Shaping a small binder for a phosphopantetheinyl transferase

A tryptophan sits among methionine, leucine and charged side chains at this site on a 4'-phosphopantetheinyl transferase domain-containing protein from Oscillospiraceae. Its partner is a helical minibinder of 92 residues.

Target: MARGHTPLPLGQVAEEHNPGQPVRELRRYIEMVYITSLPPGEPRRREHYAGWALLRYGLVKLGFCGPGETVEEIMDRALKGAHGKPYLPGGPHFSIAHSRGLIACAIEDVPAGLDIERVREFSPAMREKICTPGELSLTAGDSRLLTQLWTCKESHMKLTGRGLSQGLHETEFSSLGGRPQRTNESGVCFYSIPIERAGQEFWLTLCSGGTVKFRTEWTDYNIL

Starting binder: MSFFSDMTDEELAKFARMVLKDLKENPGQFDVEESSESTLIFFLDFLSGTFEAYKRLKEKGLVTEEEVDEFGERAIKIMEDMKKELEKIEKE

The two are predicted to dock like this:
Amino acid sequence: MARGHTPLPLGQVAEEHNPGQPVRELRRYIEMVYITSLPPGEPRRREHYAGWALLRYGLVKLGFCGPGETVEEIMDRALKGAHGKPYLPGGPHFSIAHSRGLIACAIEDVPAGLDIERVREFSPAMREKICTPGELSLTAGDSRLLTQLWTCKESHMKLTGRGLSQGLHETEFSSLGGRPQRTNESGVCFYSIPIERAGQEFWLTLCSGGTVKFRTEWTDYNIL
Amino acid sequence: MSFFSDMTDEELAKFARMVLKDLKENPGQFDVEESSESTLIFFLDFLSGTFEAYKRLKEKGLVTEEEVDEFGERAIKIMEDMKKELEKIEKE
């Protein structure tokens, strides 16, 4: 029995057993959602920094910046759109989301909006504001579905960058729990997964300006 | 910035009163520690928009000054706490 044995990361082992697969196929996909979590004891205010650090990590890995460019340098060159959405001139599209120590960053060739929310209850007035009448029925009595719906609405607002209240009903969903299904055509696509962390359940939802391969990568916060 | 543009003034008054009821009965819904940054931004805009709606409806005689004051008493501190939390999150 070898001393000091450390289990290999699951994703690394799975990729190595198929040597016939072209490695450059994985590198050709710019569309990736990077995910990390704060270690226990890290203050919540670190979520914002962690989001930018995750963006930097993804940009380096995808070849958009050198490994020497710092988080601060990336933040300094980012600009804000008319409604405060950050962007990198000439760079890929991105969106950052975080909730309760869980952080994600989407990097894509098309516009993107990303949201993460812990499954929670919403009051009657909030349900009324979030939902169309059909969505009230769809999500009745189910905080998991209502939270997922909320992430769909939020991710769409982040994609458009137009502000918070306009467009909550520009999207309407007929199916939730799995990949969100729309009642109407809008030119955007939705992808959603549940995440369990520290005894809590979250939804991570991507709204994308085109059809993408929805792919995620978990990253250790300590290497950021 | 027409957060409630699809409502008649009567519908808006009814909805604004529902929000006040939520503030009374479900104050924990707006707890800054229970909400993500995105949800805090939305809640802050939601409460601010409802407060502005209350003020406009009062000018039209559809709600009372007492109702506006009660909403303010409950919502202003919450909105200030949300602003402080958002500022804290955005500082590195």

All structures and binding effects here are computed, and only experiments could confirm them. Each variant alters the best design so far and is compared with it.

What does Phe46→Tyr do in the binder's third helix?

Result: Computed binding is about the same. Either ring rests against target Met126, and the added hydroxyl finds no partner.

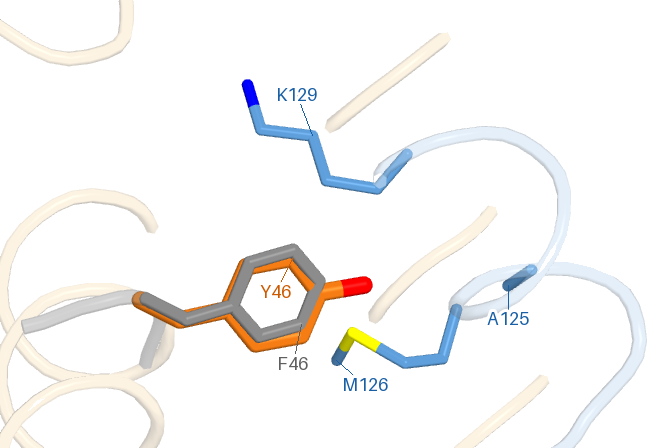
Phe46→Tyr near target Ala125, Met126 and Lys129, with the old side chain gray, the new one orange and target residues blue. The close-ups each come from a single predicted structure, whose polar contacts are dashed; only those that persist from model to model count as bonds in the text.

How do Phe4→Ile, Glu34→Arg, Ile89→His and Glu92→Lys fare together?

Result: The variant is predicted to bind more weakly. Binder loop residue 34 loses its salt bridges to target Arg100 and Arg118, while positions 89 and 92 lose their packing against target Arg44 and Tyr49. Position 4 hardly reached the target to begin with. No single substitution can be blamed.

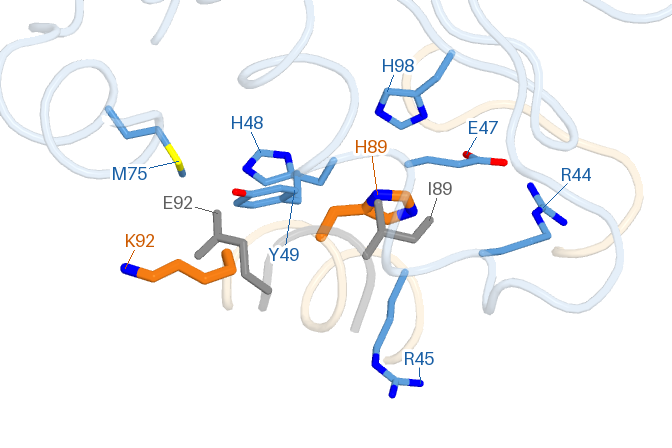
Glu92→Lys and Ile89→His near target Arg44, His48 and Tyr49.

What happens with Ser36→Gly, in the loop before the third helix?

Result: Computed binding goes down. The serine lay against target Ser99 and hydrogen-bonded to Glu117, whereas glycine only grazes them. Losing the hydroxyl probably removes an anchor, and glycine may also loosen the loop.

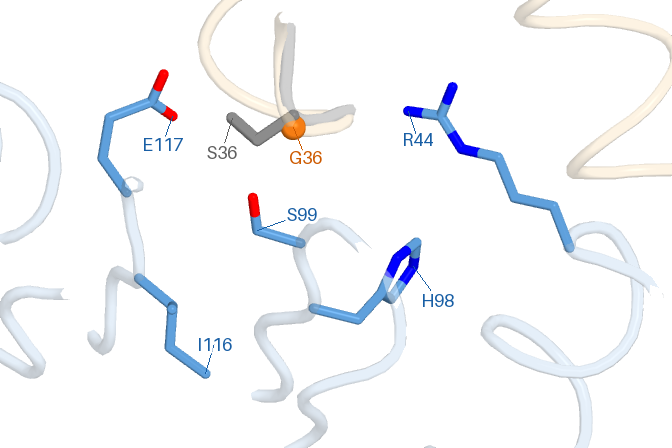
Ser36→Gly beside target Ser99 and Glu117.

How does the second helix respond to Asp22→Phe?

Result: This is expected to hurt badly, and no reliable complex is modelled. The aspartate hydrogen-bonded to target Ser123 and the backbone of Ala125. A carboxylate suits such exposed groups at the start of a target helix, and a phenyl ring cannot replace those bonds.

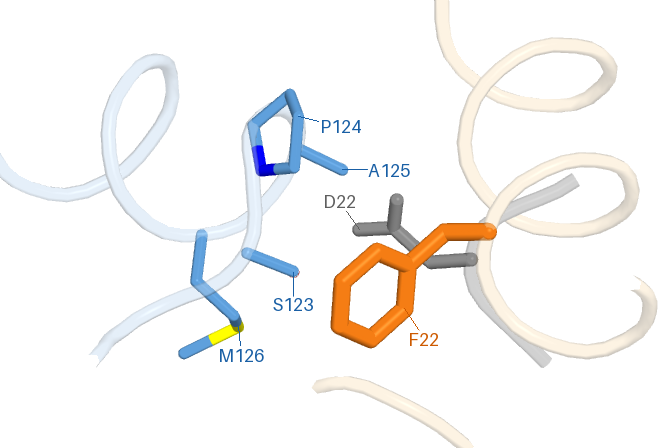
Asp22→Phe, laid onto the earlier design's pose, near target Ser123 and Ala125.

What about Gln29→Leu, in the loop after the second helix?

Result: Predicted binding hardly moves. Leucine gives up glutamine's hydrogen bonds to target Ser123 but lies along Glu121, Phe122 and Ser123, keeping the backbone bond to Arg120. The new packing seems to offset the lost bonds.

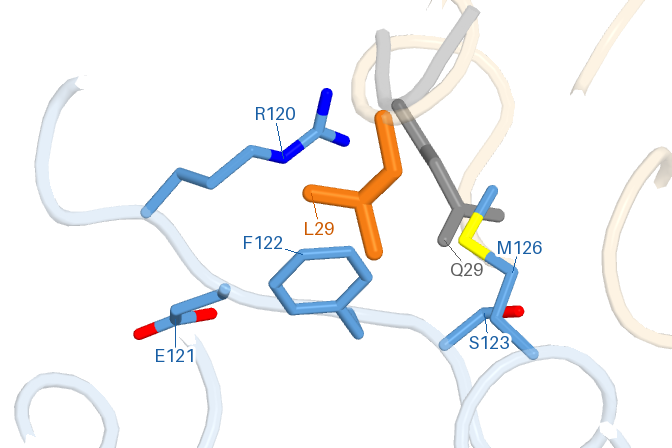
Gln29→Leu along target Arg120, Glu121, Phe122 and Ser123.

Back in the second helix, what does Asp22→Tyr do?

Result: Computed binding falls sharply, again without a trustworthy placement. Tyrosine can form hydrogen bonds, but its hydroxyl sits beyond a bulky ring, probably too far out to stand in for aspartate at target Ser123 and Ala125.

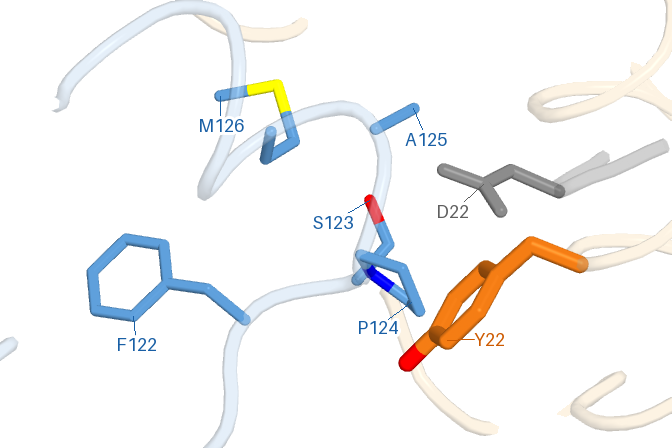
Asp22→Tyr near target Ser123, Pro124 and Ala125.

What comes of combining Phe3→Pro, Ser36→Val, Phe43→Ser and Phe46→Ile?

Result: The variant is predicted to bind far more weakly, and its position on the target is uncertain. It removes binder rings that met target Lys129, Arg120 and Met126, along with the hydroxyl that bonded to Glu117. Any of these losses could contribute.

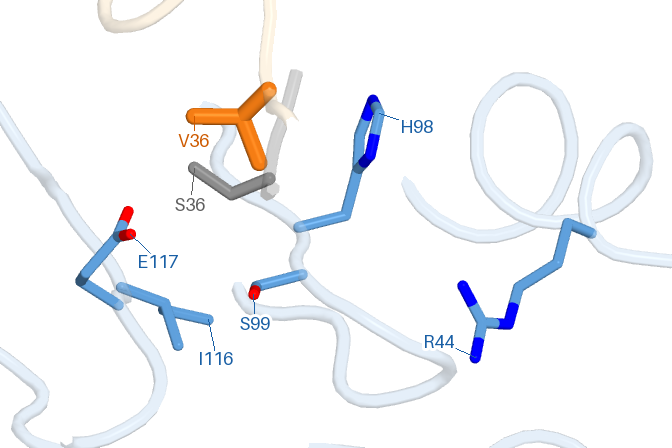
Ser36→Val near target Ser99 and Glu117.

What is the effect of Asp45→Tyr in the third helix?

Result: Computed binding stays level. Both side chains lean on target Leu164, and the larger ring picks up no further partner.

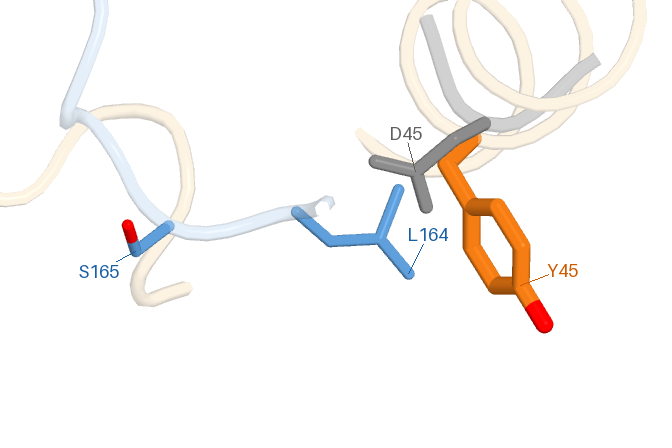
Asp45→Tyr beside target Leu164 and Ser165.

How does the binder fare with Val32→Phe, Phe42→Tyr, Phe46→His and Lys88→Glu?

Result: The set is expected to hurt. Binder Tyr42 keeps the old contacts with target Met126, Trp150, Leu164 and Leu168 and adds Lys129 and Met157, while binder His46 hydrogen-bonds to Lys129. Contacts at positions 32 and 88 are unchanged. Placing polar groups in a greasy patch may be costly, but the contacts do not settle the cause.

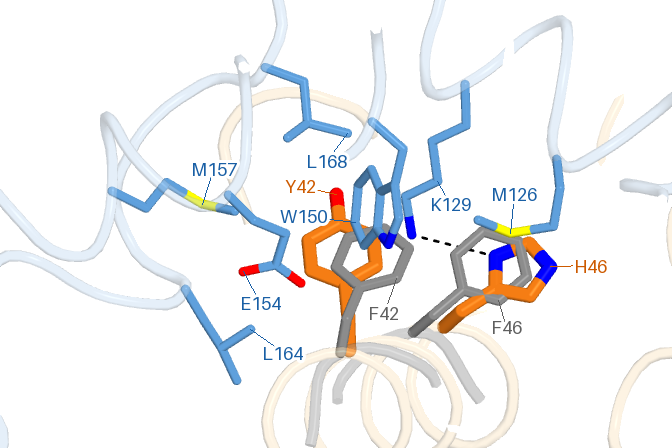
Phe42→Tyr and Phe46→His near target Met126, Lys129, Trp150 and Leu164.

What does the loop substitution Glu34→Trp do?

Result: Computed binding drops. Salt bridges to target Arg100 and Arg118 give way to packing against Arg118 alone. The large ring apparently fails to make up for losing hold of Arg100.

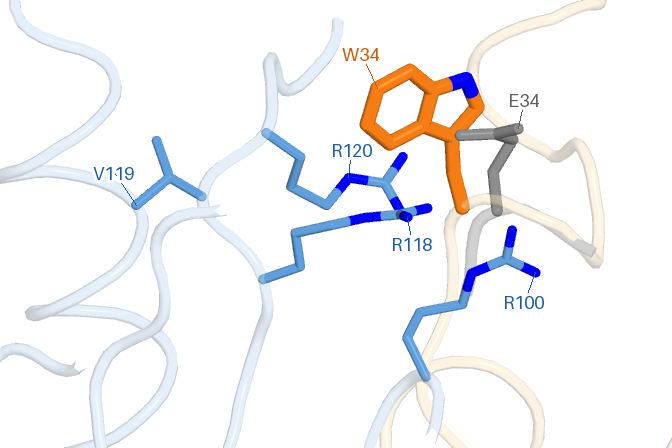
Glu34→Trp beside target Arg100 and Arg118.

And Phe43→Asn, in the third helix?

Result: The binder is predicted to bind more weakly. Phenylalanine covered target Arg120 and Met126, but asparagine only brushes Met126, and binder Gln29 loses bonds nearby. A small polar group probably leaves this space underfilled.

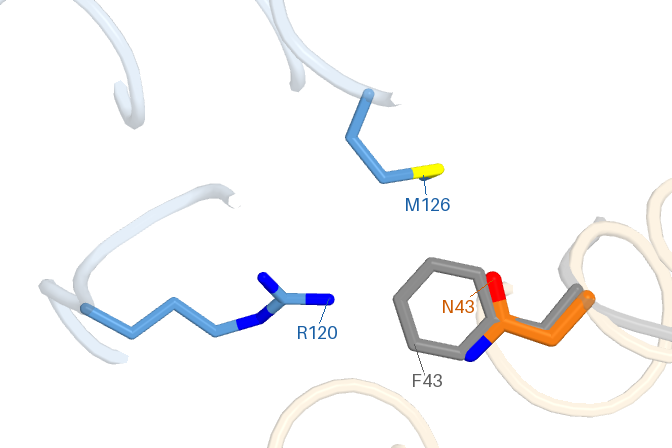
Phe43→Asn beside target Arg120 and Met126.

What follows from Gln29→Phe in the loop?

Result: Computed binding goes up, and this becomes the best design so far. The backbone bond to target Arg120 survives, and the ring stretches along Glu121, Phe122, Ser123 and Pro124. Leucine also shed the bonds to Ser123 but only broke even, so the ring's broader surface is the likely advantage.

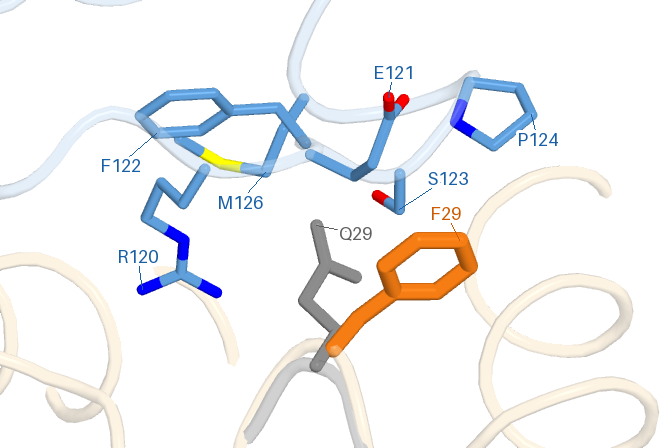
Gln29→Phe along target Arg120, Glu121, Phe122, Ser123 and Pro124.

With binder Phe29 in place, what does Phe42→Leu do in the third helix?

Result: Little change is predicted, and the phenylalanine stays. Leucine keeps target Met126 and Trp150 and adds Ile130, while letting go of Met157, Leu164 and Leu168. This hydrophobic patch seems to accept either shape.

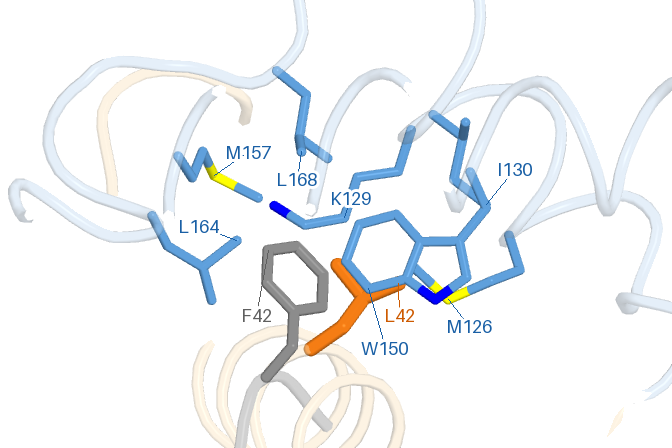
Phe42→Leu among target Met126, Ile130, Trp150, Leu164 and Leu168.

How does Thr39→Met, early in the same helix, turn out?

Result: It is expected to help and is carried forward. Threonine hydrogen-bonded to target Glu117 and Trp150, whereas methionine nestles against both and also reaches Arg120 and Phe122. Filling this space with a flexible, nonpolar chain appears to be worth more than those bonds.

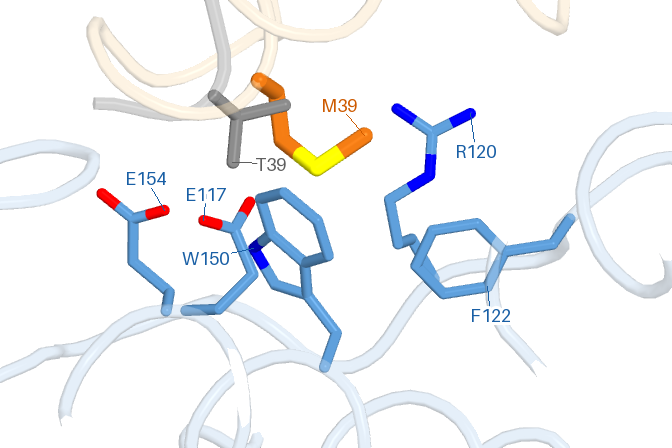
Thr39→Met among target Glu117, Arg120, Phe122 and Trp150.

What do Met18→Leu, Ser36→Thr, Phe46→Leu and Glu92→Gln do as a group?

Result: The variant is predicted to bind more tightly, so all four are kept. Binder Thr36 retains the hydrogen bond to target Glu117 and now packs against it too. Binder Leu18 still meets target Pro124 and Ala125, binder Leu46 keeps Met126 and Lys129, and the terminal Gln92 shifts from target Arg45 and Tyr49 to His48. Binder Glu34 loses its bridge to target Arg118. The gain cannot be assigned to any one substitution.

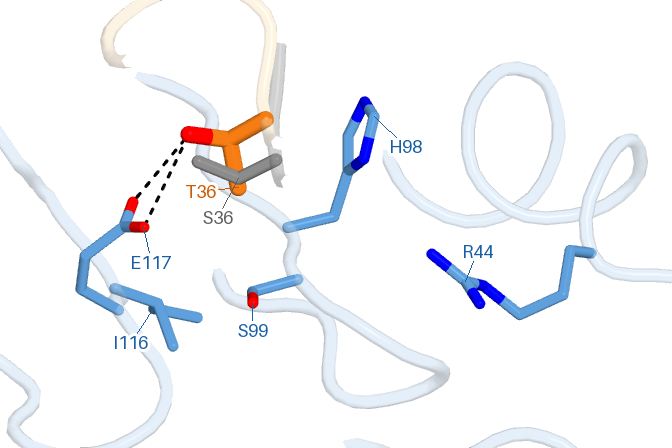
Ser36→Thr beside target Ser99 and Glu117.

In this new setting, what does the loop substitution Glu34→Gln do?

Result: Computed binding is essentially unchanged, and glutamate remains. The neutral amide trades the salt bridge with target Arg100 for a hydrogen bond and still lies against that arginine.

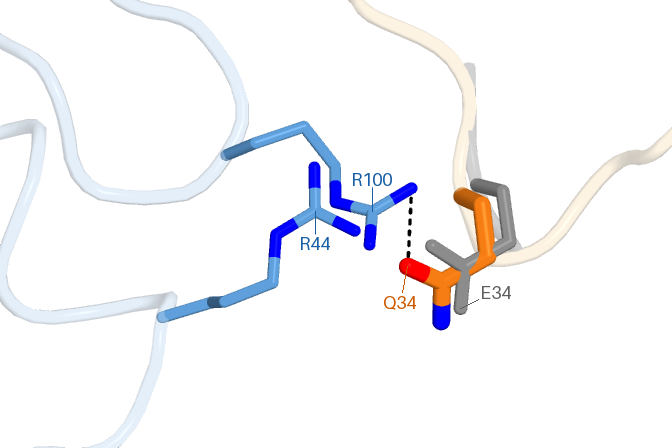
Glu34→Gln near target Arg44 and Arg100.

How does Glu34→Tyr compare?

Result: It is predicted to bind about as well as glutamate, which is retained. Tyrosine loses the salt bridge but preserves the packing and backbone bond with target Arg100. Staying in touch with Arg100 may matter more than charge, although tryptophan was tried in an earlier design that also had a bridge to Arg118 to lose.

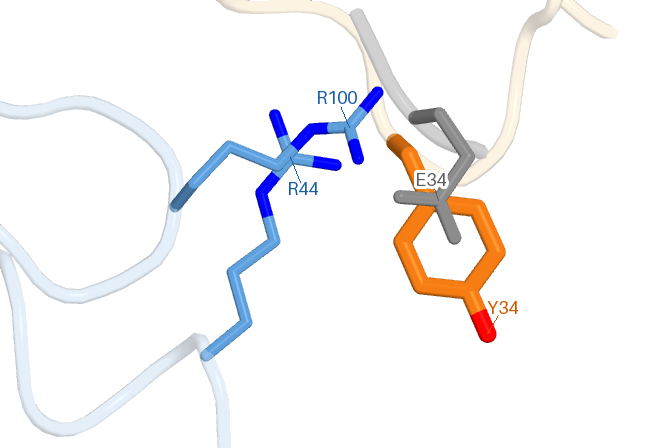
Glu34→Tyr near target Arg44 and Arg100.

What happens with Met39→Lys in the third helix?

Result: Computed binding goes down steeply. Lysine forms a salt bridge with target Glu117 and still touches Trp150, but it loses Phe122 and brings its positive charge close to Arg120. Repulsion and poorer packing probably outweigh the new bridge.

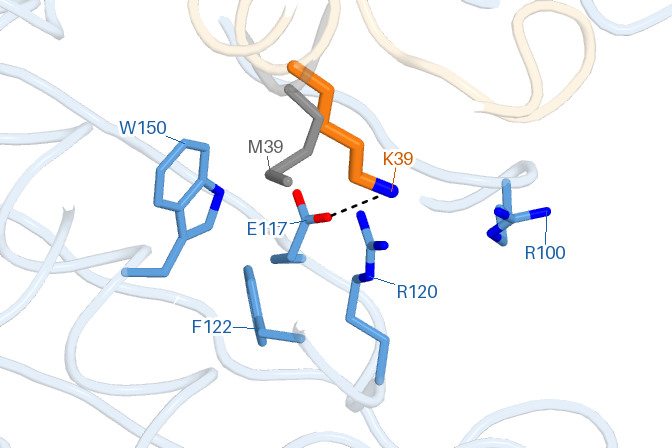
Met39→Lys among target Glu117, Arg120, Phe122 and Trp150.

The best design overall carries Met18→Leu, Gln29→Phe, Ser36→Thr, Thr39→Met, Phe46→Leu and Glu92→Gln. It is predicted to bind far more tightly than the starting binder, with a confidently modelled interface.

Final binder: MSFFSDMTDEELAKFARLVLKDLKENPGFFDVEESTESMLIFFLDLLSGTFEAYKRLKEKGLVTEEEVDEFGERAIKIMEDMKKELEKIEKQ

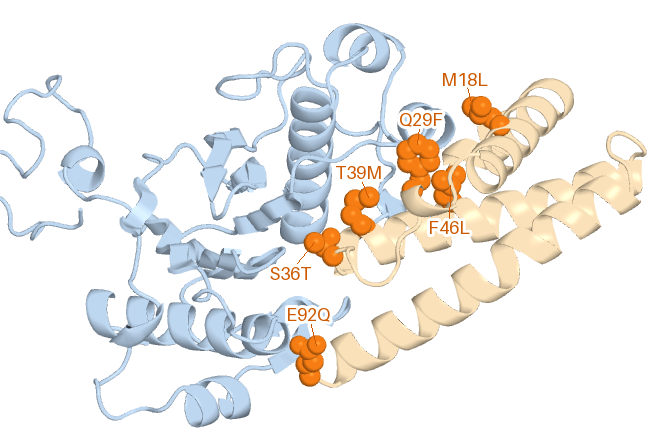
The whole final complex, with the target pale blue, the binder pale orange and side chains that differ from the start as orange spheres.

For this target, the predictions favor a hydrophobic face on the binder's third helix: methionine at 39 against target Phe122 and Trp150, phenylalanine or leucine at 42 against Met126 and Trp150, and phenylalanine at 43 over Arg120 and Met126. They also favor an aromatic ring at binder position 29, along the target's Glu121 to Ser123 loop.

Around that face, they favor small polar anchors: aspartate at binder position 22 for target Ser123 and Ala125, and serine or threonine at 36 for Glu117. Binder positions 45 and 46 look more forgiving, and 34 accepts glutamate, glutamine or tyrosine against target Arg100. The binder choices they argue against are aromatic rings at 22, tryptophan at 34, glycine at 36, asparagine at 43 and lysine at 39, where an inviting target glutamate has an arginine close by.